# Substitutions in a nanobody designed against ribonuclease P protein

The target is the ribonuclease P protein component from Bacteria candidate phyla.

Target sequence: MLAKENRLKKKNDFARVMASGGMAGGPWLVLRFVKNQLEVSRAGFVCSKKTAKRAVDRNRIKRQLRESMRRVWLEMATGYDLVLIVRTPLMGQPFDEIQAALEKLLKKARLLKNNN

Starting nanobody, numbered sequentially rather than by an antibody scheme: QVQLVESGGGSVQAGGSLRLSCAASGNIDIIDIMGWFRQGPGKEREGVASIIADNGKTYYTDSVKGRFTISQDNAKNTIYLQMNSLKPEDTAMYFCAGFNMGGLEGDDNEYDIYWGRGTQVTVSS

In silico complex, binder last:
Amino acid sequence: MLAKENRLKKKNDFARVMASGGMAGGPWLVLRFVKNQLEVSRAGFVCSKKTAKRAVDRNRIKRQLRESMRRVWLEMATGYDLVLIVRTPLMGQPFDEIQAALEKLLKKARLLKNNN
Amino acid sequence: QVQLVESGGGSVQAGGSLRLSCAASGNIDIIDIMGWFRQGPGKEREGVASIIADNGKTYYTDSVKGRFTISQDNAKNTIYLQMNSLKPEDTAMYFCAGFNMGGLEGDDNEYDIYWGRGTQVTVSS
Repeated sequence: MLAKENRLKKKNDFARVMASGGMAGGPWLVLRFVKNQLEVSRAGFVCSKKTAKRAVDRNRIKRQLRESMRRVWLEMATGYDLVLIVRTPLMGQPFDEIQAALEKLLKKARLLKNNN
Repeated sequence: QVQLVESGGGSVQAGGSLRLSCAASGNIDIIDIMGWFRQGPGKEREGVASIIADNGKTYYTDSVKGRFTISQDNAKNTIYLQMNSLKPEDTAMYFCAGFNMGGLEGDDNEYDIYWGRGTQVTVSS
């Protein structure tokens, strides 16, 4: 689970990321990201009702993404606000595939400290 | 349960202007943020501008700052995108989006997104 200071929660911050953030897309996830003025990075996770009708399914995928992000957190660049948007093909995939998809997007966005 | 309908797209020459409208209907009280997104040929959908419904604060992507203005008319449940000094690279399908930021429970990052069908903007050189 991400620490409280690493969670993106405020409307102002979300609106800024969605309007002005950079983007990396994949078949399972879309990542939006923008520099912030903090010493830490923050992440938010989006799964729409159109993507997964049942709340239990949305909560499950968000929990899997939060854990995936936690596992890579120390390797991430600092000072970014991120929003991860779930796409339908992600639903029901094994956790290790979800984690790999997340890591690939972070590399594509050049958000890893060792982004080789 | 939320419907977003864009209008105002079309073809203009570079340097021209267009005004897009997005009318929201249905259970609109749950929408915290409205925004405009665009998708050009062979590109991924990108953000353009957003506005926070209850306080009117706005944000813009760098490539449109000073040229585009997002605004809202709460009496009509409509947002607008005034696009001035249009460039060929602004050519895209423009989408209205509404965001519900998870409301009353305060659960971390439980957002919903509602999309319009899009309106085409074509800027010729």

All structures and binding outcomes here are computed predictions, not laboratory measurements.

## Y59G + M101D

The starting design is the first incumbent. Its Y59, in CDR2, lies against target N12, A15 and R16 and hydrogen-bonds to the N12 backbone, while M101, in CDR3, touches target K11 and F14.

Y59G + M101D is expected to weaken the complex greatly and is not kept. No reliable binding pose emerges. Losing the ring or replacing methionine with a charged group could each be responsible.

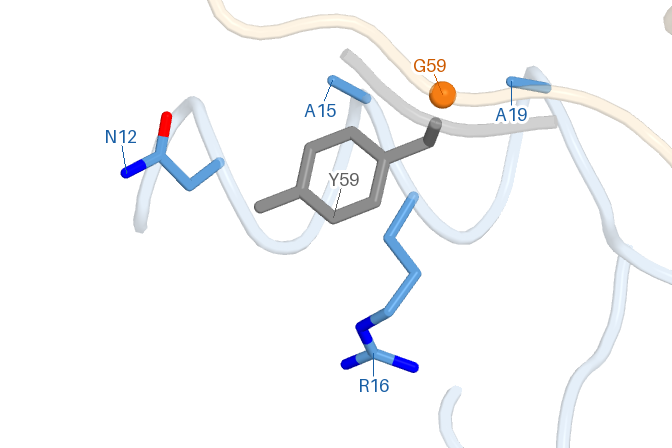
Y59G beside target N12, A15, R16 and A19, with the old side chain gray, the new residue orange and the target blue. Only one of the repeated predictions is pictured each time, with dashes for its possible hydrogen bonds; some don't hold up in repeat predictions, and the text doesn't count them.

## S50G

S50, in CDR2, touches target A15 and hydrogen-bonds to its backbone.

When S50G is introduced into the incumbent, predicted binding declines, so serine stays. Glycine only grazes target A19, and binder I113 loses contact with target I85. The serine hydroxyl probably helps secure CDR2 against the target helix.

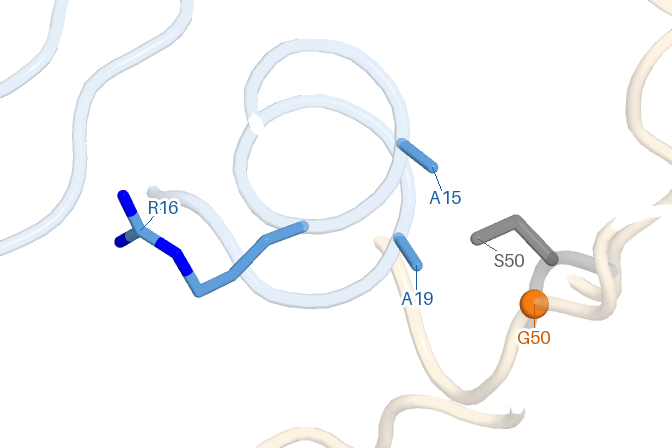
S50G beside target A15, R16 and A19.

## D32F + I113L

D32, in CDR1, forms a salt bridge with target K11. I113, in CDR3, rests on target V46 and I85.

With D32F + I113L, the modelled association deteriorates sharply, and the pair is discarded. The binder's placement becomes uncertain. Phenylalanine cannot balance the lysine's charge, and leucine branches differently from isoleucine; either change may contribute.

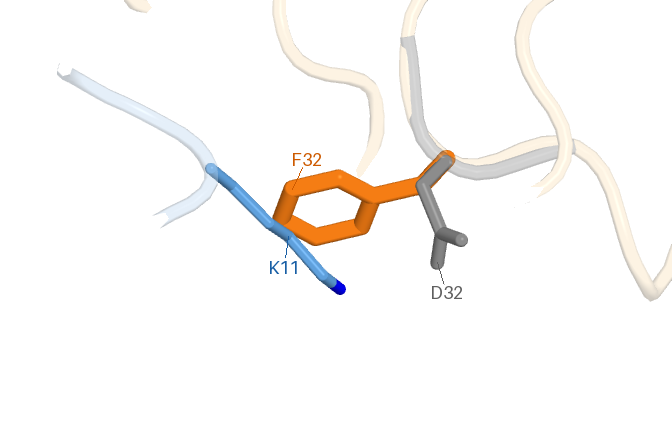
D32F near target K11, with the variant laid onto the earlier pose.

## Y59T

This variant changes only Y59, the CDR2 residue spanning target N12, A15 and R16.

Y59T is expected to weaken the complex severely, so tyrosine remains. There is no dependable pose to inspect. Threonine retains a hydroxyl but probably lacks the reach and flat surface needed to cover this stretch of helix.

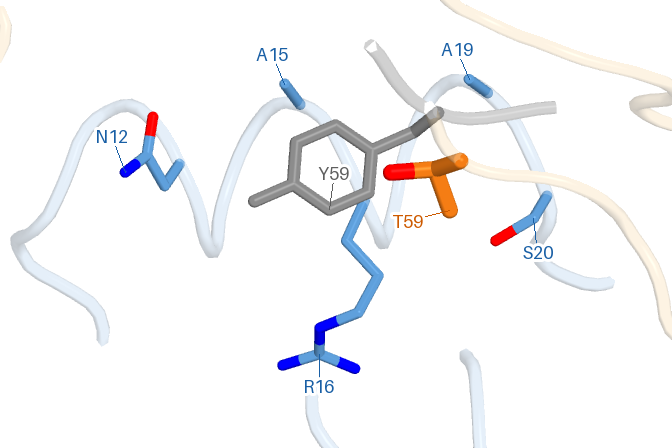
Y59T beside target N12, A15, R16, A19 and S20.

## F99L

F99, in CDR3, sits against the hydrophobic target residues F14 and M18.

When F99L is introduced, predicted binding holds about steady, and the incumbent stands. Leucine keeps target F14 and trades M18 for V46, while binder I113 loses target I85. This patch apparently accepts an aliphatic side chain in place of a ring.

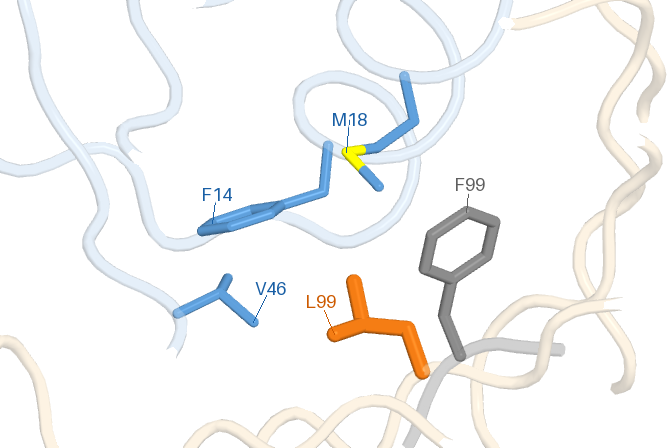
F99L among target F14, M18 and V46.

## I33L

I33, in CDR1, nestles among target K11, F14 and A15.

With I33L, the computed association deteriorates, and isoleucine is retained. The pose is too uncertain to assign contacts. Because the two residues are isomers, the likely issue is shape: moving the branch outward may spoil a close fit.

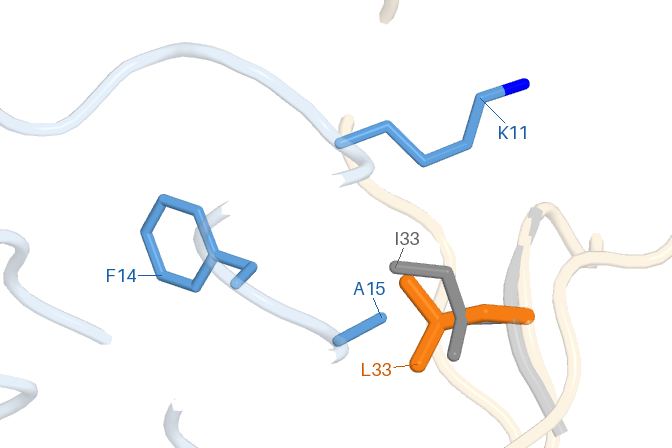
I33L among target K11, F14 and A15.

## I52Y

I52, in CDR2, touches target K11, N12 and A15.

I52Y is expected to weaken the complex greatly and is dropped. The variant finds no convincing placement. A long, rigid tyrosine probably needs more room than the helix surface allows here.

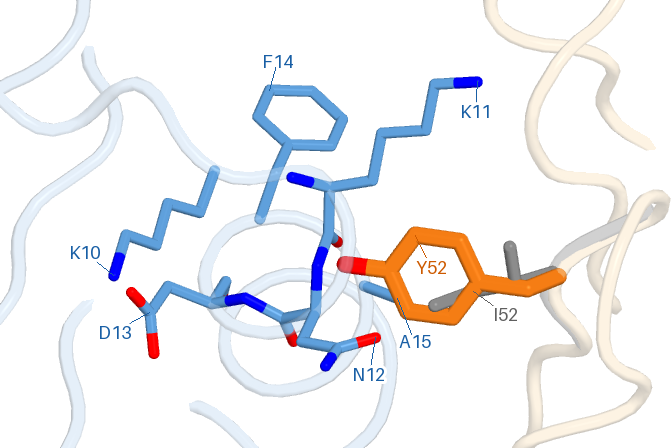
I52Y near target K10 through A15, with the variant laid onto the earlier pose.

## I52V + D108N

Here I52, against target K11, N12 and A15, is shortened. D108, in CDR3, has no persistent target contact and loses its charge.

When I52V + D108N is introduced, predicted binding improves, and this variant becomes the incumbent. V52 keeps target K11 and N12 but releases A15, and binder N55 gains a hydrogen bond to target N12. N108 still has no lasting partner. Valine may let CDR2 settle more favorably, although neither substitution can be credited alone.

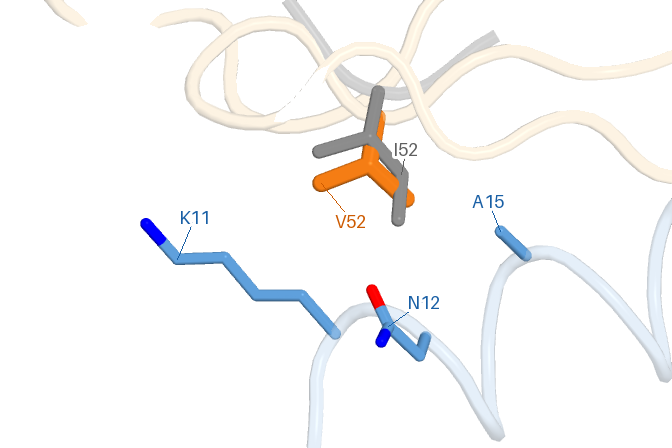
I52V beside target K11, N12 and A15.

## V52E

The incumbent's V52 lies against target K11 and N12.

With V52E, the modelled association deteriorates steeply, so valine stays. No trustworthy pose results. Despite the nearby lysine, this position seems to need compact nonpolar packing, and partly burying a carboxylate would carry a desolvation cost.

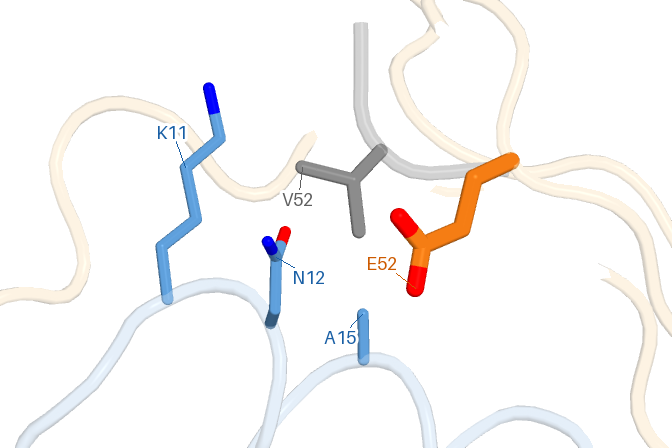
V52E beside target K11, N12 and A15.

## L104F + D112L

Both positions lie in CDR3. L104 has no regular target partner, whereas D112 touches target K49 and hydrogen-bonds to its backbone.

L104F + D112L is expected to weaken the complex and is set aside. Neither new residue engages the target consistently. Leucine's side chain cannot hydrogen-bond, and the added nonpolar surface may disturb the loop, but the two effects cannot be separated.

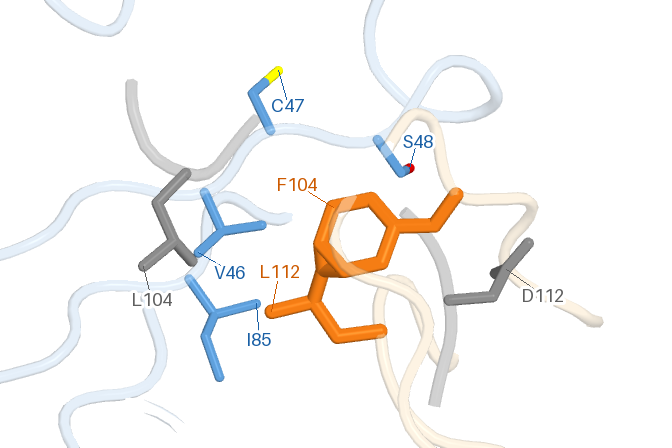
L104F + D112L with target V46, C47, S48 and I85, the old binder laid onto the new pose.

## Y59V

In the incumbent, Y59 still covers target N12, A15 and R16.

When Y59V is introduced, predicted binding declines sharply, and the substitution is rejected. The binder cannot be placed reliably. Valine resembles threonine in shape, suggesting that a short branched residue is inadequate whether polar or not.

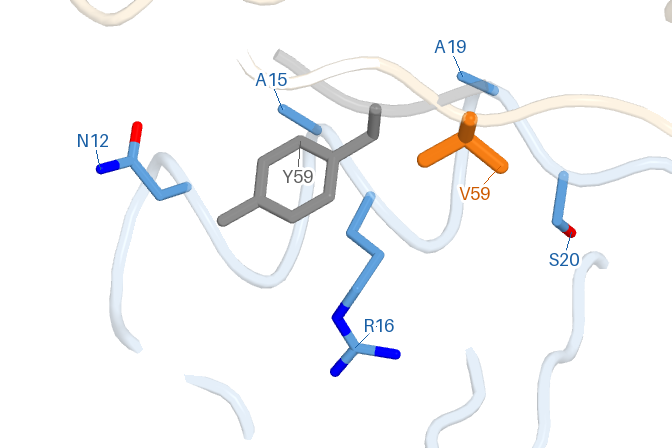
Y59V beside target N12, A15, R16, A19 and S20.

## D54L + F99L

D54, in CDR2, forms a salt bridge with target K11, and F99 contacts target F14 and M18.

With D54L + F99L, the computed association worsens, leaving the incumbent in place. L54 has no stable contact, and L99 meets target F14 and V46. Binder E110 gains contact with target K62, and binder Y111 a backbone hydrogen bond with target C47. Since F99L alone was roughly neutral in the starting design, the lost salt bridge is the likelier cause.

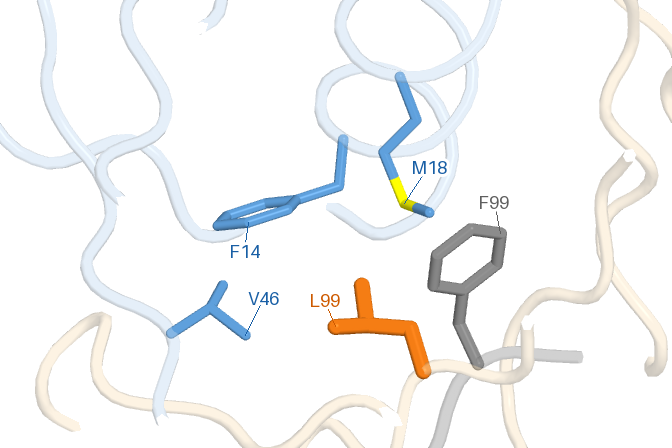
F99L beside target F14, M18 and V46.

## N109E + D112Y

In CDR3, N109 brushes target K62, and D112 hydrogen-bonds to the backbone of target K49.

N109E + D112Y is expected to weaken the complex and is not adopted. E109 only skims target K62 and R66, while Y112 touches K49 without the hydrogen bond. The new charge finds no salt bridge, so the pair may disturb the loop for little return.

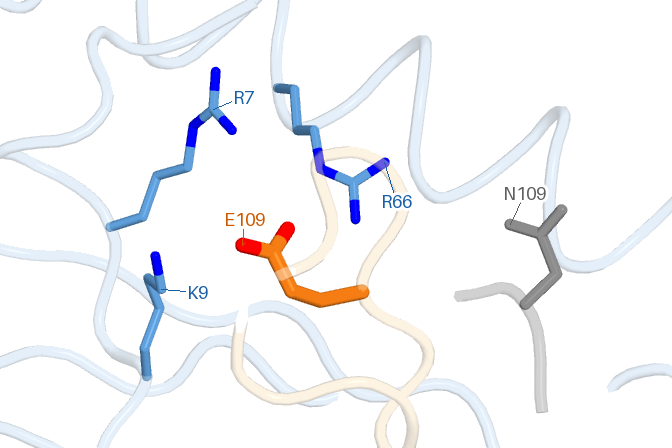
N109E near target R7, K9 and R66, the old binder laid onto the new pose.

## V52I + D54L

V52 touches target K11 and N12, and D54 pairs with the charge of that same lysine.

When V52I + D54L is introduced, predicted binding declines greatly, and neither substitution is kept. I52 regains target A15, but L54 offers no salt bridge, and binder N55 loses its hydrogen bond to target N12. These polar interactions plausibly matter more than the recovered packing.

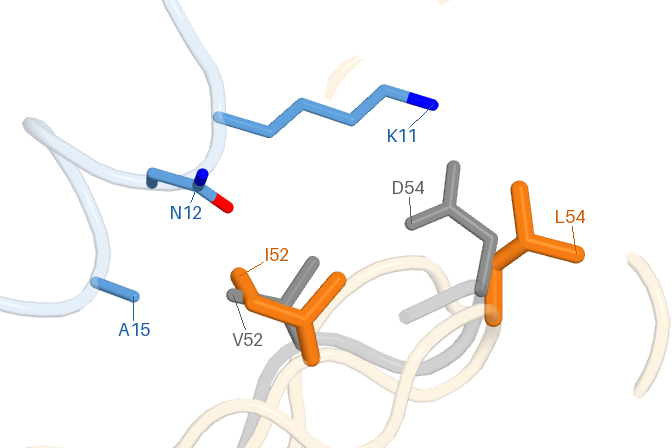
V52I + D54L beside target K11, N12 and A15.

## Y59G

Y59G, now on its own, removes the ring that covers target N12, A15 and R16.

With this substitution, the modelled association deteriorates severely, and tyrosine again remains. No well-defined pose appears. Together with the threonine and valine variants, this suggests that the helix needs a broad side chain to lie against it.

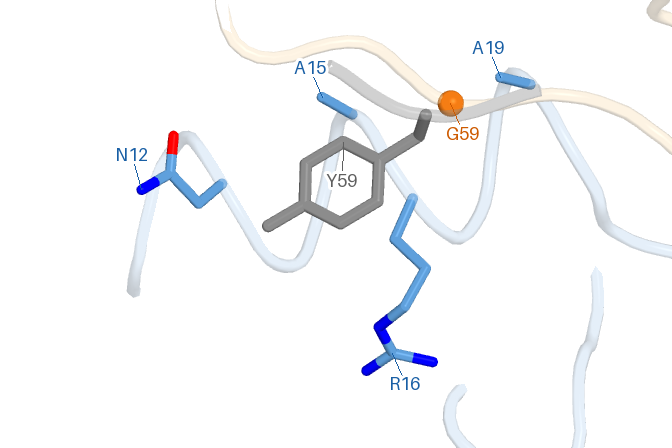
Y59G beside target N12, A15, R16 and A19.

## L104D

L104, in CDR3, makes no sustained contact with the target.

L104D is expected to leave the complex about as strong as before, so the incumbent is unchanged. D104 also lacks a partner, and binder D112 loses its contacts with target K49. Those contacts therefore seem dispensable here and may not explain the earlier declines involving D112.

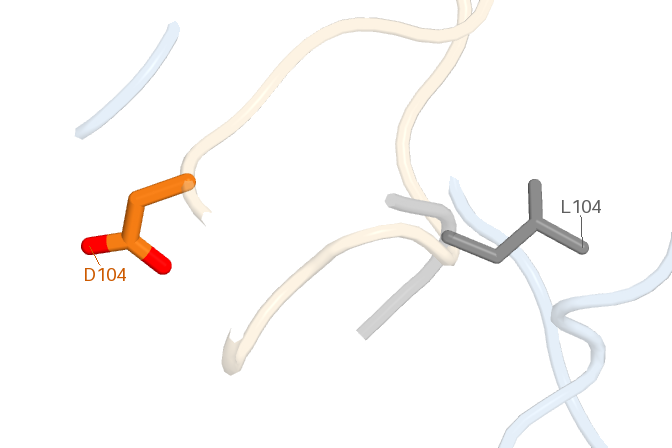
L104D, the old binder laid onto the new pose, with no target residue near enough to draw.

## D32N + Y111L

D32 forms its salt bridge with target K11. Y111, in CDR3, only lightly touches target F45, C47, S48 and K62.

When D32N + Y111L is introduced, predicted binding falls steeply, and the pair is discarded. N32 disengages, and L111 rests on target V46. Binder I33 and F99 lose target F14, and binder M101 loses target K11. Removing the charge, the ring or both appears to loosen the surrounding interface.

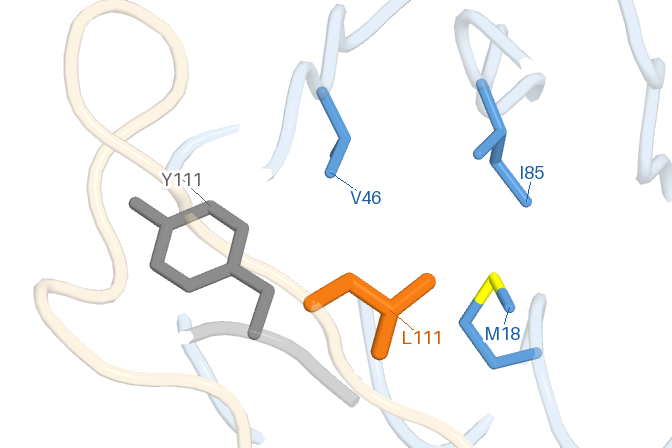
Y111L with target M18, V46 and I85, the old binder laid onto the new pose.

## E110M

E110, in CDR3, forms a salt bridge with target K49.

With E110M, the computed association improves greatly, and the variant becomes the incumbent. Methionine lies against target F45, C47 and K62. Binder N109 now touches target F45, pairs with it backbone to backbone and hydrogen-bonds to target R66, while binder D112 loses its packing against K49. The flexible nonpolar side chain probably anchors CDR3 along the target strand, outweighing the lost salt bridge.

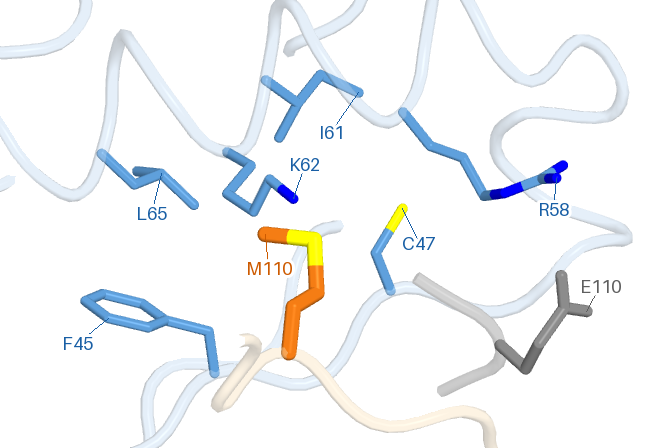
E110M among target F45, C47, R58, I61, K62 and L65, the old binder laid onto the new pose.

## I52V + D108N + E110M

The best design carries these three substitutions and is predicted to bind far better than the start, with a confidently modelled interface.

Final sequence: QVQLVESGGGSVQAGGSLRLSCAASGNIDIIDIMGWFRQGPGKEREGVASIVADNGKTYYTDSVKGRFTISQDNAKNTIYLQMNSLKPEDTAMYFCAGFNMGGLEGDNNMYDIYWGRGTQVTVSS

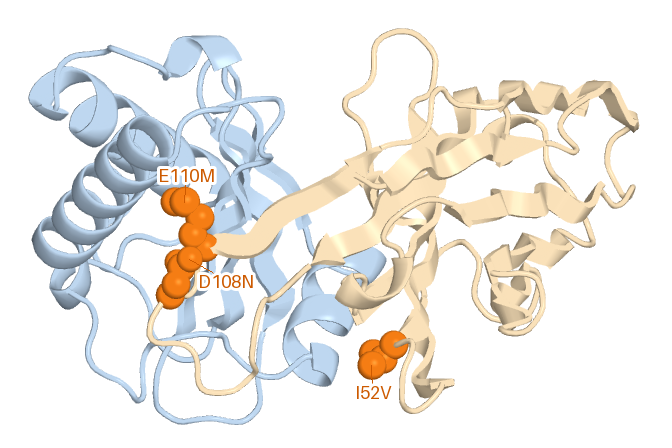
The final complex, with the target pale blue, the binder pale orange and side chains that differ from the start as orange spheres.

Along the target helix that includes K11 through M18, the predictions favor close fit supported by polar contacts. Single substitutions support binder Y59 for broad coverage, I33 for shape, S50 for hydrogen bonding and a compact nonpolar residue at 52. Paired substitutions suggest keeping D32 and D54 acidic beside target K11. Binder position 99 accepts phenylalanine or leucine against target F14.

Along the target strand around F45 and C47, the predictions favor methionine at binder position 110, flanked by backbone hydrogen bonds from N109 and Y111. They disfavor shrinking binder residue 59, placing bulk or negative charge at 52 and, less certainly, neutralizing the partners of target K11 or replacing binder D112 with a large, less polar residue.